A minibinder for large ribosomal subunit protein bL17

The target was large ribosomal subunit protein bL17 from Clostridium kluyveri.

Target sequence: MAQHRKLGLPSDHRRAMLRNLVTSFLKHGKIQTTVTRAKEARSLAEKMITLAKRGDLHARRQVLSFVTEEEVVKNLFTNIAPKYAERNGGYTRMYKIGPRRGDGAELVILELV

Starting binder: MTLEEAFERLLEVLPPEDADKGKELPKEAFKDYDENGEYSEEDVREMKDDFYDYLNILKLKNQ

Folding the sequences together gives this model.
Amino acid sequence: MAQHRKLGLPSDHRRAMLRNLVTSFLKHGKIQTTVTRAKEARSLAEKMITLAKRGDLHARRQVLSFVTEEEVVKNLFTNIAPKYAERNGGYTRMYKIGPRRGDGAELVILELV
Amino acid sequence: MTLEEAFERLLEVLPPEDADKGKELPKEAFKDYDENGEYSEEDVREMKDDFYDYLNILKLKNQ
Repeated sequence: MAQHRKLGLPSDHRRAMLRNLVTSFLKHGKIQTTVTRAKEARSLAEKMITLAKRGDLHARRQVLSFVTEEEVVKNLFTNIAPKYAERNGGYTRMYKIGPRRGDGAELVILELV
Repeated sequence: MTLEEAFERLLEVLPPEDADKGKELPKEAFKDYDENGEYSEEDVREMKDDFYDYLNILKLKNQ
């Protein structure tokens, strides 16, 4: 429900960037962004990993609808998800690395554990 | 403001080094923005975050 535009209704470009961030994160195992965007990307990335652990067709279609590179989806299901078969969440960690020059936005690195 | 005006404002507020990088990729970084849209100062701030995220993604691709 789109009651608070500031909080919960991403524009098309914000959703597109979140898809790119999550795809890059899964591809490389880490990404650098603002703390706010990292929290959103973390939530989505862990959802993608959980879906890949299920491995069924519906889960694969959901991942394919979000992750922008098919090679990343293949690697997620084949290599990343099995690595976390014995975990239930907690697949990522986040490090603060200080403010961005120019505007002072708090930067973090989000990593796979 | 127009998308073009918003982009020019973005380049004005970026450090010079980063603005130079932005000149190479303005269309690709903002391809999901409506060219006929109307943009506010809050949108320019969002564009800044998109710009830096795009640069960081490109750095990872080039490693």

Nothing was measured: all structures and effects on binding were predicted by a model.

1. The first mutant combined Pro15→Phe, Asp18→Ala and Glu28→Lys. In the starting binder, the initial reference, Pro15 lay against target Arg101, Asp18 formed a salt bridge with it, and Glu28 had no lasting partner. The swaps left predicted affinity about unchanged and were dropped. None of the new residues held a contact, suggesting that this grip on Arg101 was dispensable.

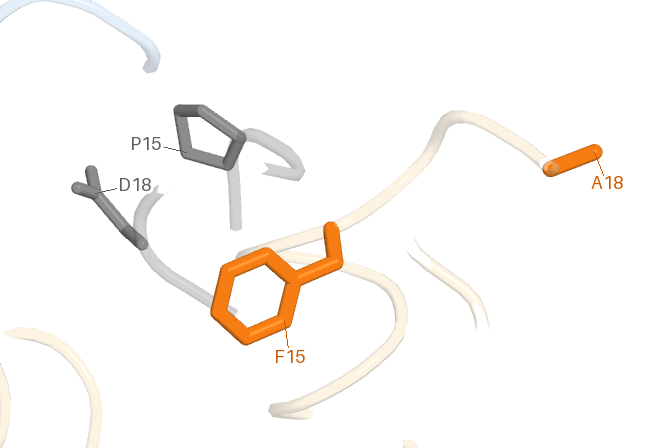
Pro15→Phe and Asp18→Ala, with the old binder overlaid on the new pose; old side chains are gray, new ones orange, and target residues, when close enough to draw, blue. Dashes in these pictures mark polar contacts in a single prediction; the description keeps to bonds found in a majority of the models.

2. Glu12→Pro changed a residue without steady contacts, and Glu46→Asp shortened one that bridged to target Arg14 and Arg37. The mutant was predicted to perform like the reference, which stood. The pose shifted and the bridges gave way to a backbone hydrogen bond to Arg37, perhaps compensated by new bonds to target Arg101 and His13.

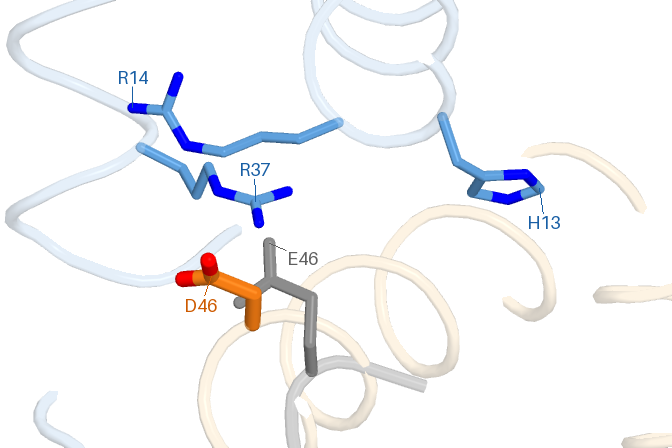
Glu46→Asp beside target His13, Arg14 and Arg37.

3. Asp32→Met altered a loop residue resting on target His13 and Ala16, and Asn56→His one bonded to the backbone of target Gln32. Predicted engagement probably faded. His56 kept the bond and Met32 still touched His13, but binder Tyr33 and Asp50 lost packing, a possible cost.

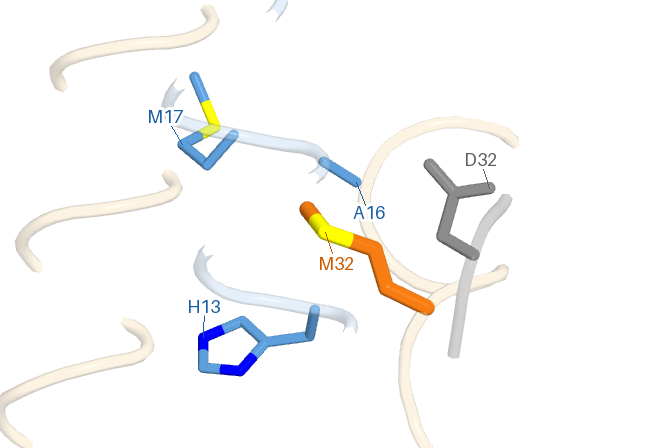
Asp32→Met beside target His13, Ala16 and Met17.

4. Asp49→Asn, Asp50→Thr and Leu60→His all lay in the third helix. The aspartates had paired with target Arg100 and Arg37, respectively, and the leucine had touched target His28 and Ile31. Introducing the swaps decreased predicted affinity. No reliable pose emerged; removing acids that faced arginines was a plausible cause, though no swap was tested alone.

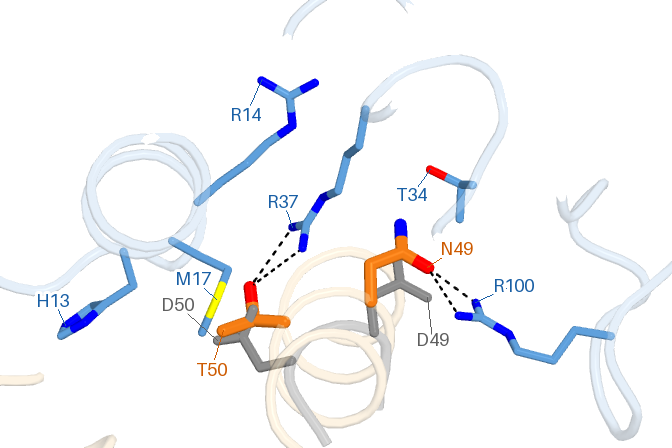
Asp49→Asn and Asp50→Thr, with target Met17, Arg37 and Arg100 among their neighbors.

5. Asp32→Thr changed the loop contact with target His13 and Ala16. Its companion, Asp53→Tyr, replaced a residue that touched target Met17 and Leu21, hydrogen-bonded to Thr33 and paired with Arg37. The mutant fell far below the reference in the predictions. It could not be placed with confidence, perhaps because a bulky neutral ring suited the aspartate's polar site poorly.

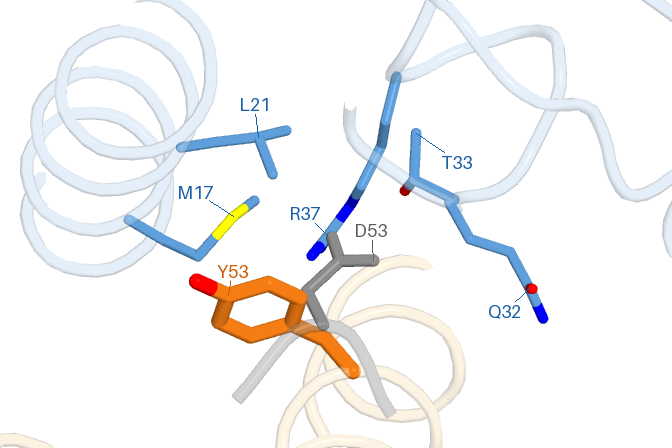
Asp53→Tyr among target Met17, Leu21, Thr33 and Arg37.

6. Glu12→Pro and Glu46→Asp returned with Pro26→Val in the second helix. Of the old residues, only Glu46 held the target, through Arg14 and Arg37. Modelled engagement intensified, and this mutant became the reference. In a shifted pose, binder Val13 met target Arg100. Comparison with mutant 2 credited Val26 in this background; lacking steady target contacts, it may have helped by relieving a helix of proline.

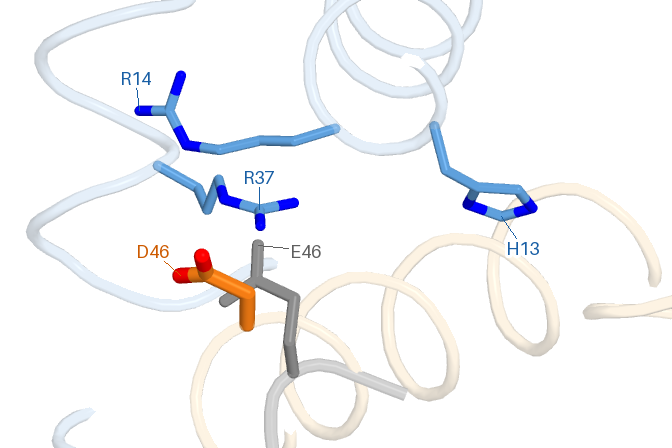
Glu46→Asp with target His13, Arg14 and Arg37.

7. Ala29→Glu, Lys48→Ile and Asn56→Thr changed residues that made hydrogen bonds, all involving backbone atoms, with target His13, Arg100 and Gln32, respectively. The swaps left expected affinity about the same and were not kept. Each new residue only grazed the old partner, while added packing on target Gly102 and Asp103 may have compensated.

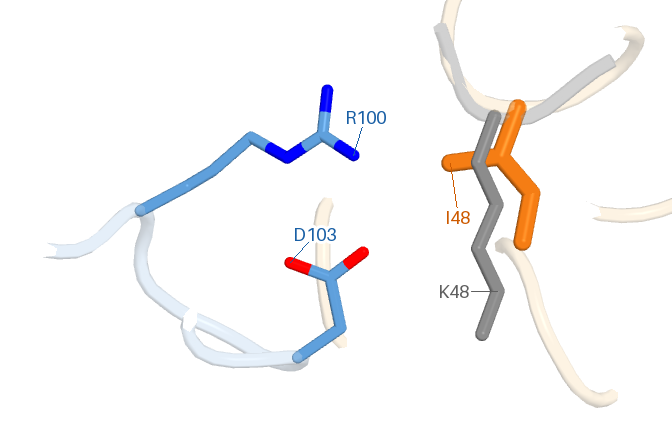
Lys48→Ile beside target Arg100 and Asp103.

8. Val13→Glu and Pro15→Asn replaced a valine lying against target Arg100 and a proline brushing Arg101. The mutant was predicted to underperform the reference by a wide margin. Asn15 hydrogen-bonded to Arg101, but Glu13 sat near target Asp103, suggesting that charge repulsion had replaced useful packing.

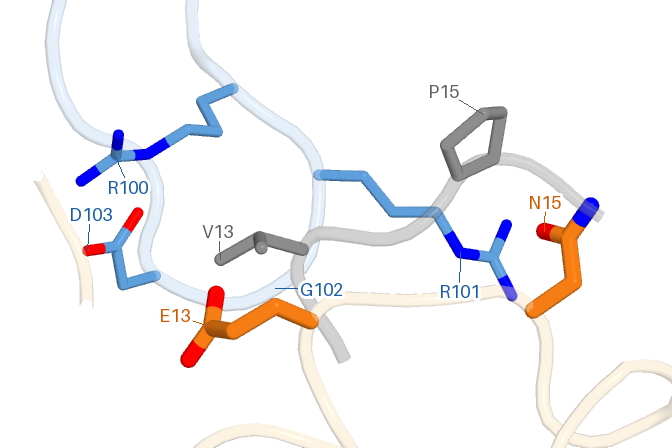
Val13→Glu and Pro15→Asn beside target Arg100, Arg101, Gly102 and Asp103.

9. Lys48→Ile and Asn56→Thr were tried as a pair, again replacing residues bonded to target Arg100 and Gln32. Computed engagement strengthened, making this the reference. Both new residues made only glancing contact, so the contacts did not explain the gain. Comparison with mutant 7 implied that Glu29 had cancelled the benefit.

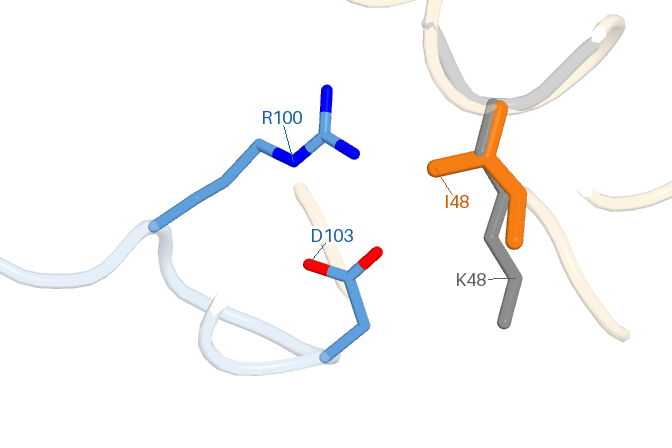
Lys48→Ile with target Arg100 and Asp103.

10. Asp20→Glu and Ala29→Glu lay in the second helix, where Asp20 had no stable target partner and Ala29 now skimmed target His13. Introducing them lowered predicted affinity. Glu29 made no firmer contact, while binder Asp49 and Asp50 lost packing on target Arg37 and Met17. Glutamate again seemed unsuited to position 29.

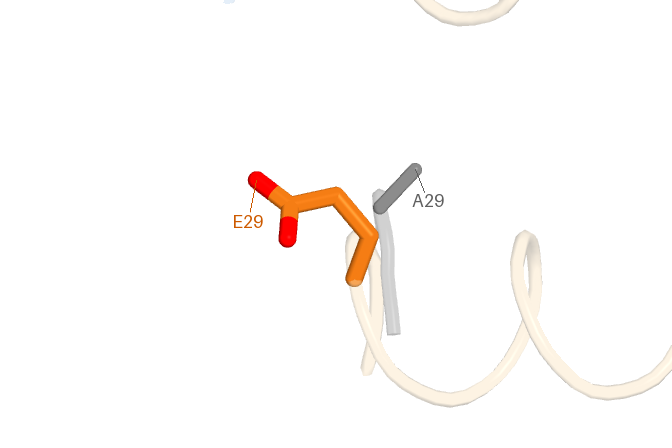
Ala29→Glu, with no target residue near enough to draw.

11. Pro12→Glu, a reversion, came with Pro16→Asp and Asp43→Glu. Both prolines had grazed target Arg101, and Asp43 had rested on target Pro10. The mutant was computed to underperform the reference. Glu43 kept its contact and Asp16 gained a salt bridge to Arg101, but losing the prolines' rigidity may have cost more.

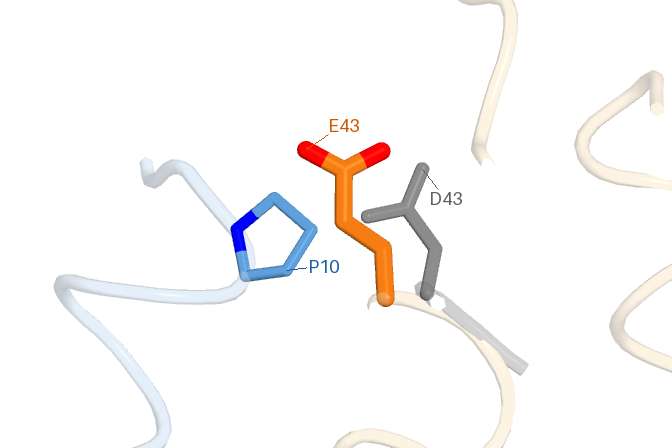
Asp43→Glu beside target Pro10.

12. Asp20→Glu and Leu58→Lys changed residues with no persistent target contact. Predicted engagement remained steady, and the reference stood. Neither new side chain found a partner. The apparent tolerance of Glu20 pointed further to Glu29 as the liability in mutant 10.

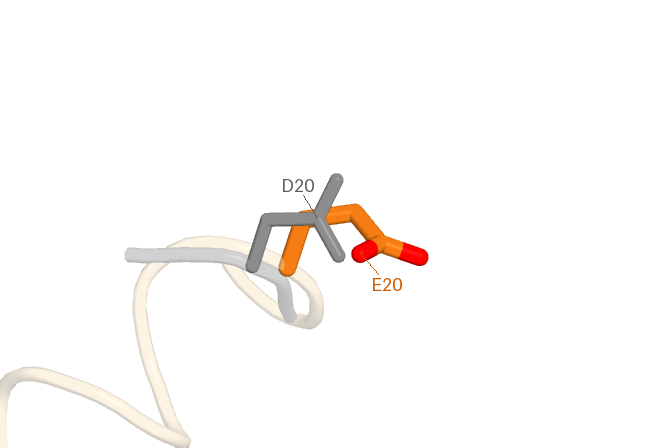
Asp20→Glu, with no target residue within drawing range.

13. Asp32→Leu, Asp49→Glu and Asp53→Met came together. Asp32 had brushed target Gly8 and His13, whereas Asp49 and Asp53 paired with target Arg100 and Arg37. The swaps sharply decreased predicted affinity. No dependable pose remained, as in mutant 5; losing Asp53 was the likeliest shared cause, although both mutants also changed position 32.

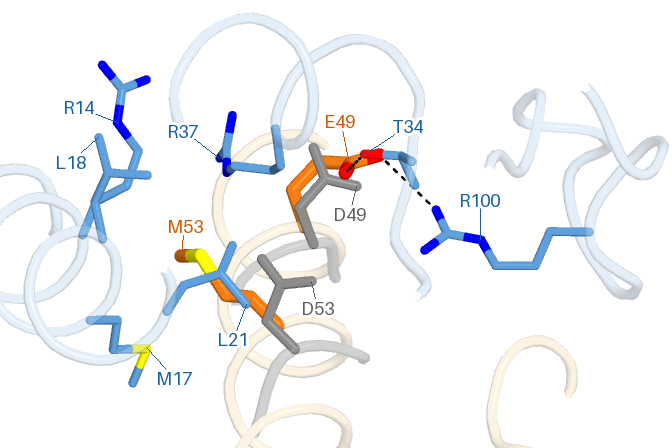
Asp53→Met and Asp49→Glu near target Met17, Leu21, Arg37 and Arg100.

14. Leu14→Ile altered a loop residue lightly touching target Arg101, while Lys23→Tyr and Val26→Ile altered second-helix residues without steady contacts. The mutant trailed the reference in the predictions. Ile14 and its neighbors gained backbone hydrogen bonds to Arg101, which left the decline unexplained.

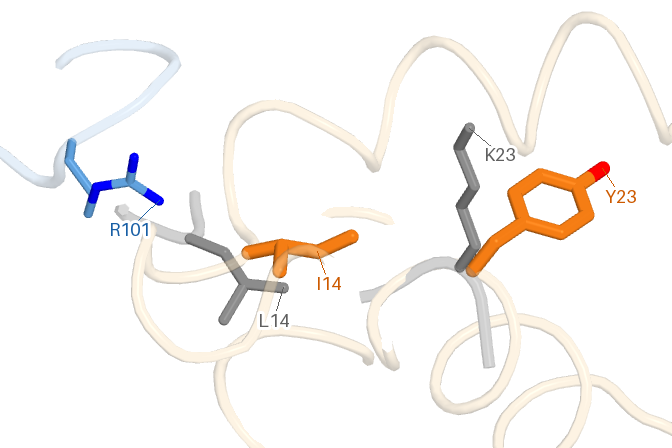
Leu14→Ile and Lys23→Tyr with target Arg101.

15. Ala29→Leu and Tyr33→Leu replaced an alanine grazing target His13 and a loop tyrosine lying on target Pro10 and His13. Modelled engagement intensified, and the mutant became the reference. Leu33 kept those partners and added target Leu9, Leu29 skimmed His13 and target Met17, and binder Met47 reached Pro10. A better nonpolar fit was plausible, though neither swap was isolated.

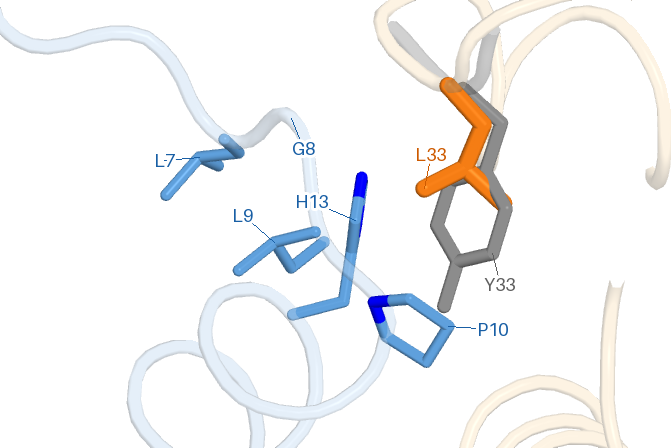
Tyr33→Leu beside target Leu9, Pro10 and His13.

16. Tyr39→Met and Tyr52→Trp changed aromatic residues. Tyr39 had rested on target Pro10; Tyr52 had hydrogen-bonded to target Gln32 and lain against Arg100 and Leu107. Introducing the swaps greatly reduced predicted affinity. The pose became uncertain, perhaps because tryptophan was too large and lacked the hydroxyl, or because methionine could not replace a ring against proline.

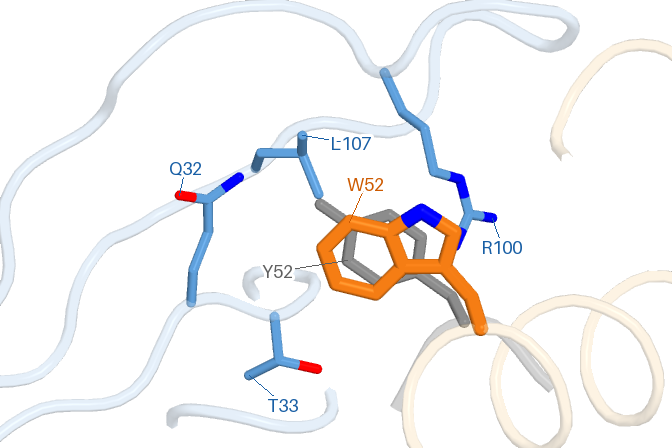
Tyr52→Trp among target Gln32, Thr33, Arg100 and Leu107.

The best design was mutant 15, predicted to bind far better than the start, with a confidently modelled interface. It carried Glu12→Pro, Pro26→Val, Ala29→Leu, Tyr33→Leu, Glu46→Asp, Lys48→Ile and Asn56→Thr.

Final binder: MTLEEAFERLLPVLPPEDADKGKELVKELFKDLDENGEYSEEDVRDMIDDFYDYLTILKLKNQ

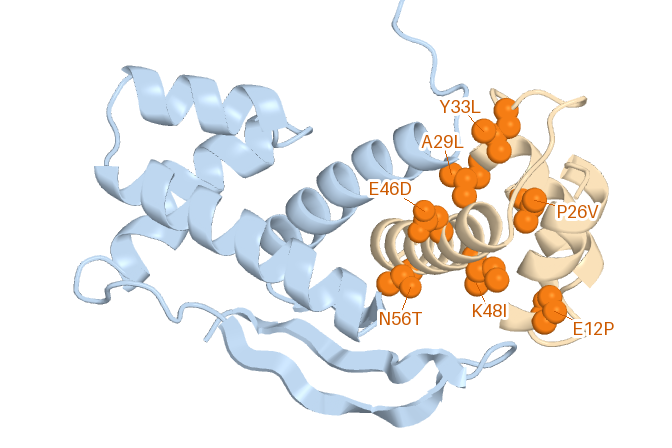
The final complex, with the target pale blue, the binder pale orange and side chains that differ from the start as orange spheres.

The predictions favored an acidic third helix facing the target's arginines: binder Asp46 paired with Arg14, Asp49 with Arg100, and Asp50 and Asp53 with Arg37. Along that helix, Tyr52 supplied a ring and a hydrogen bond, while nonpolar Ile57 and Leu60 covered target Leu21 and His28. Around target Pro10 and His13, they favored aliphatic or aromatic side chains, namely binder Phe30, Leu33, Tyr39 and Met47. Valine rather than proline at binder position 26, and Ile48 together with Thr56, helped with little direct contact.

The predictions disfavored glutamate at binder position 29, along with combinations that put an acid at 13, neutralized 49 and 50, replaced Asp53, or exchanged the tyrosines at 39 and 52. Extra polar bonds to target Arg101 were no sign of better predicted binding.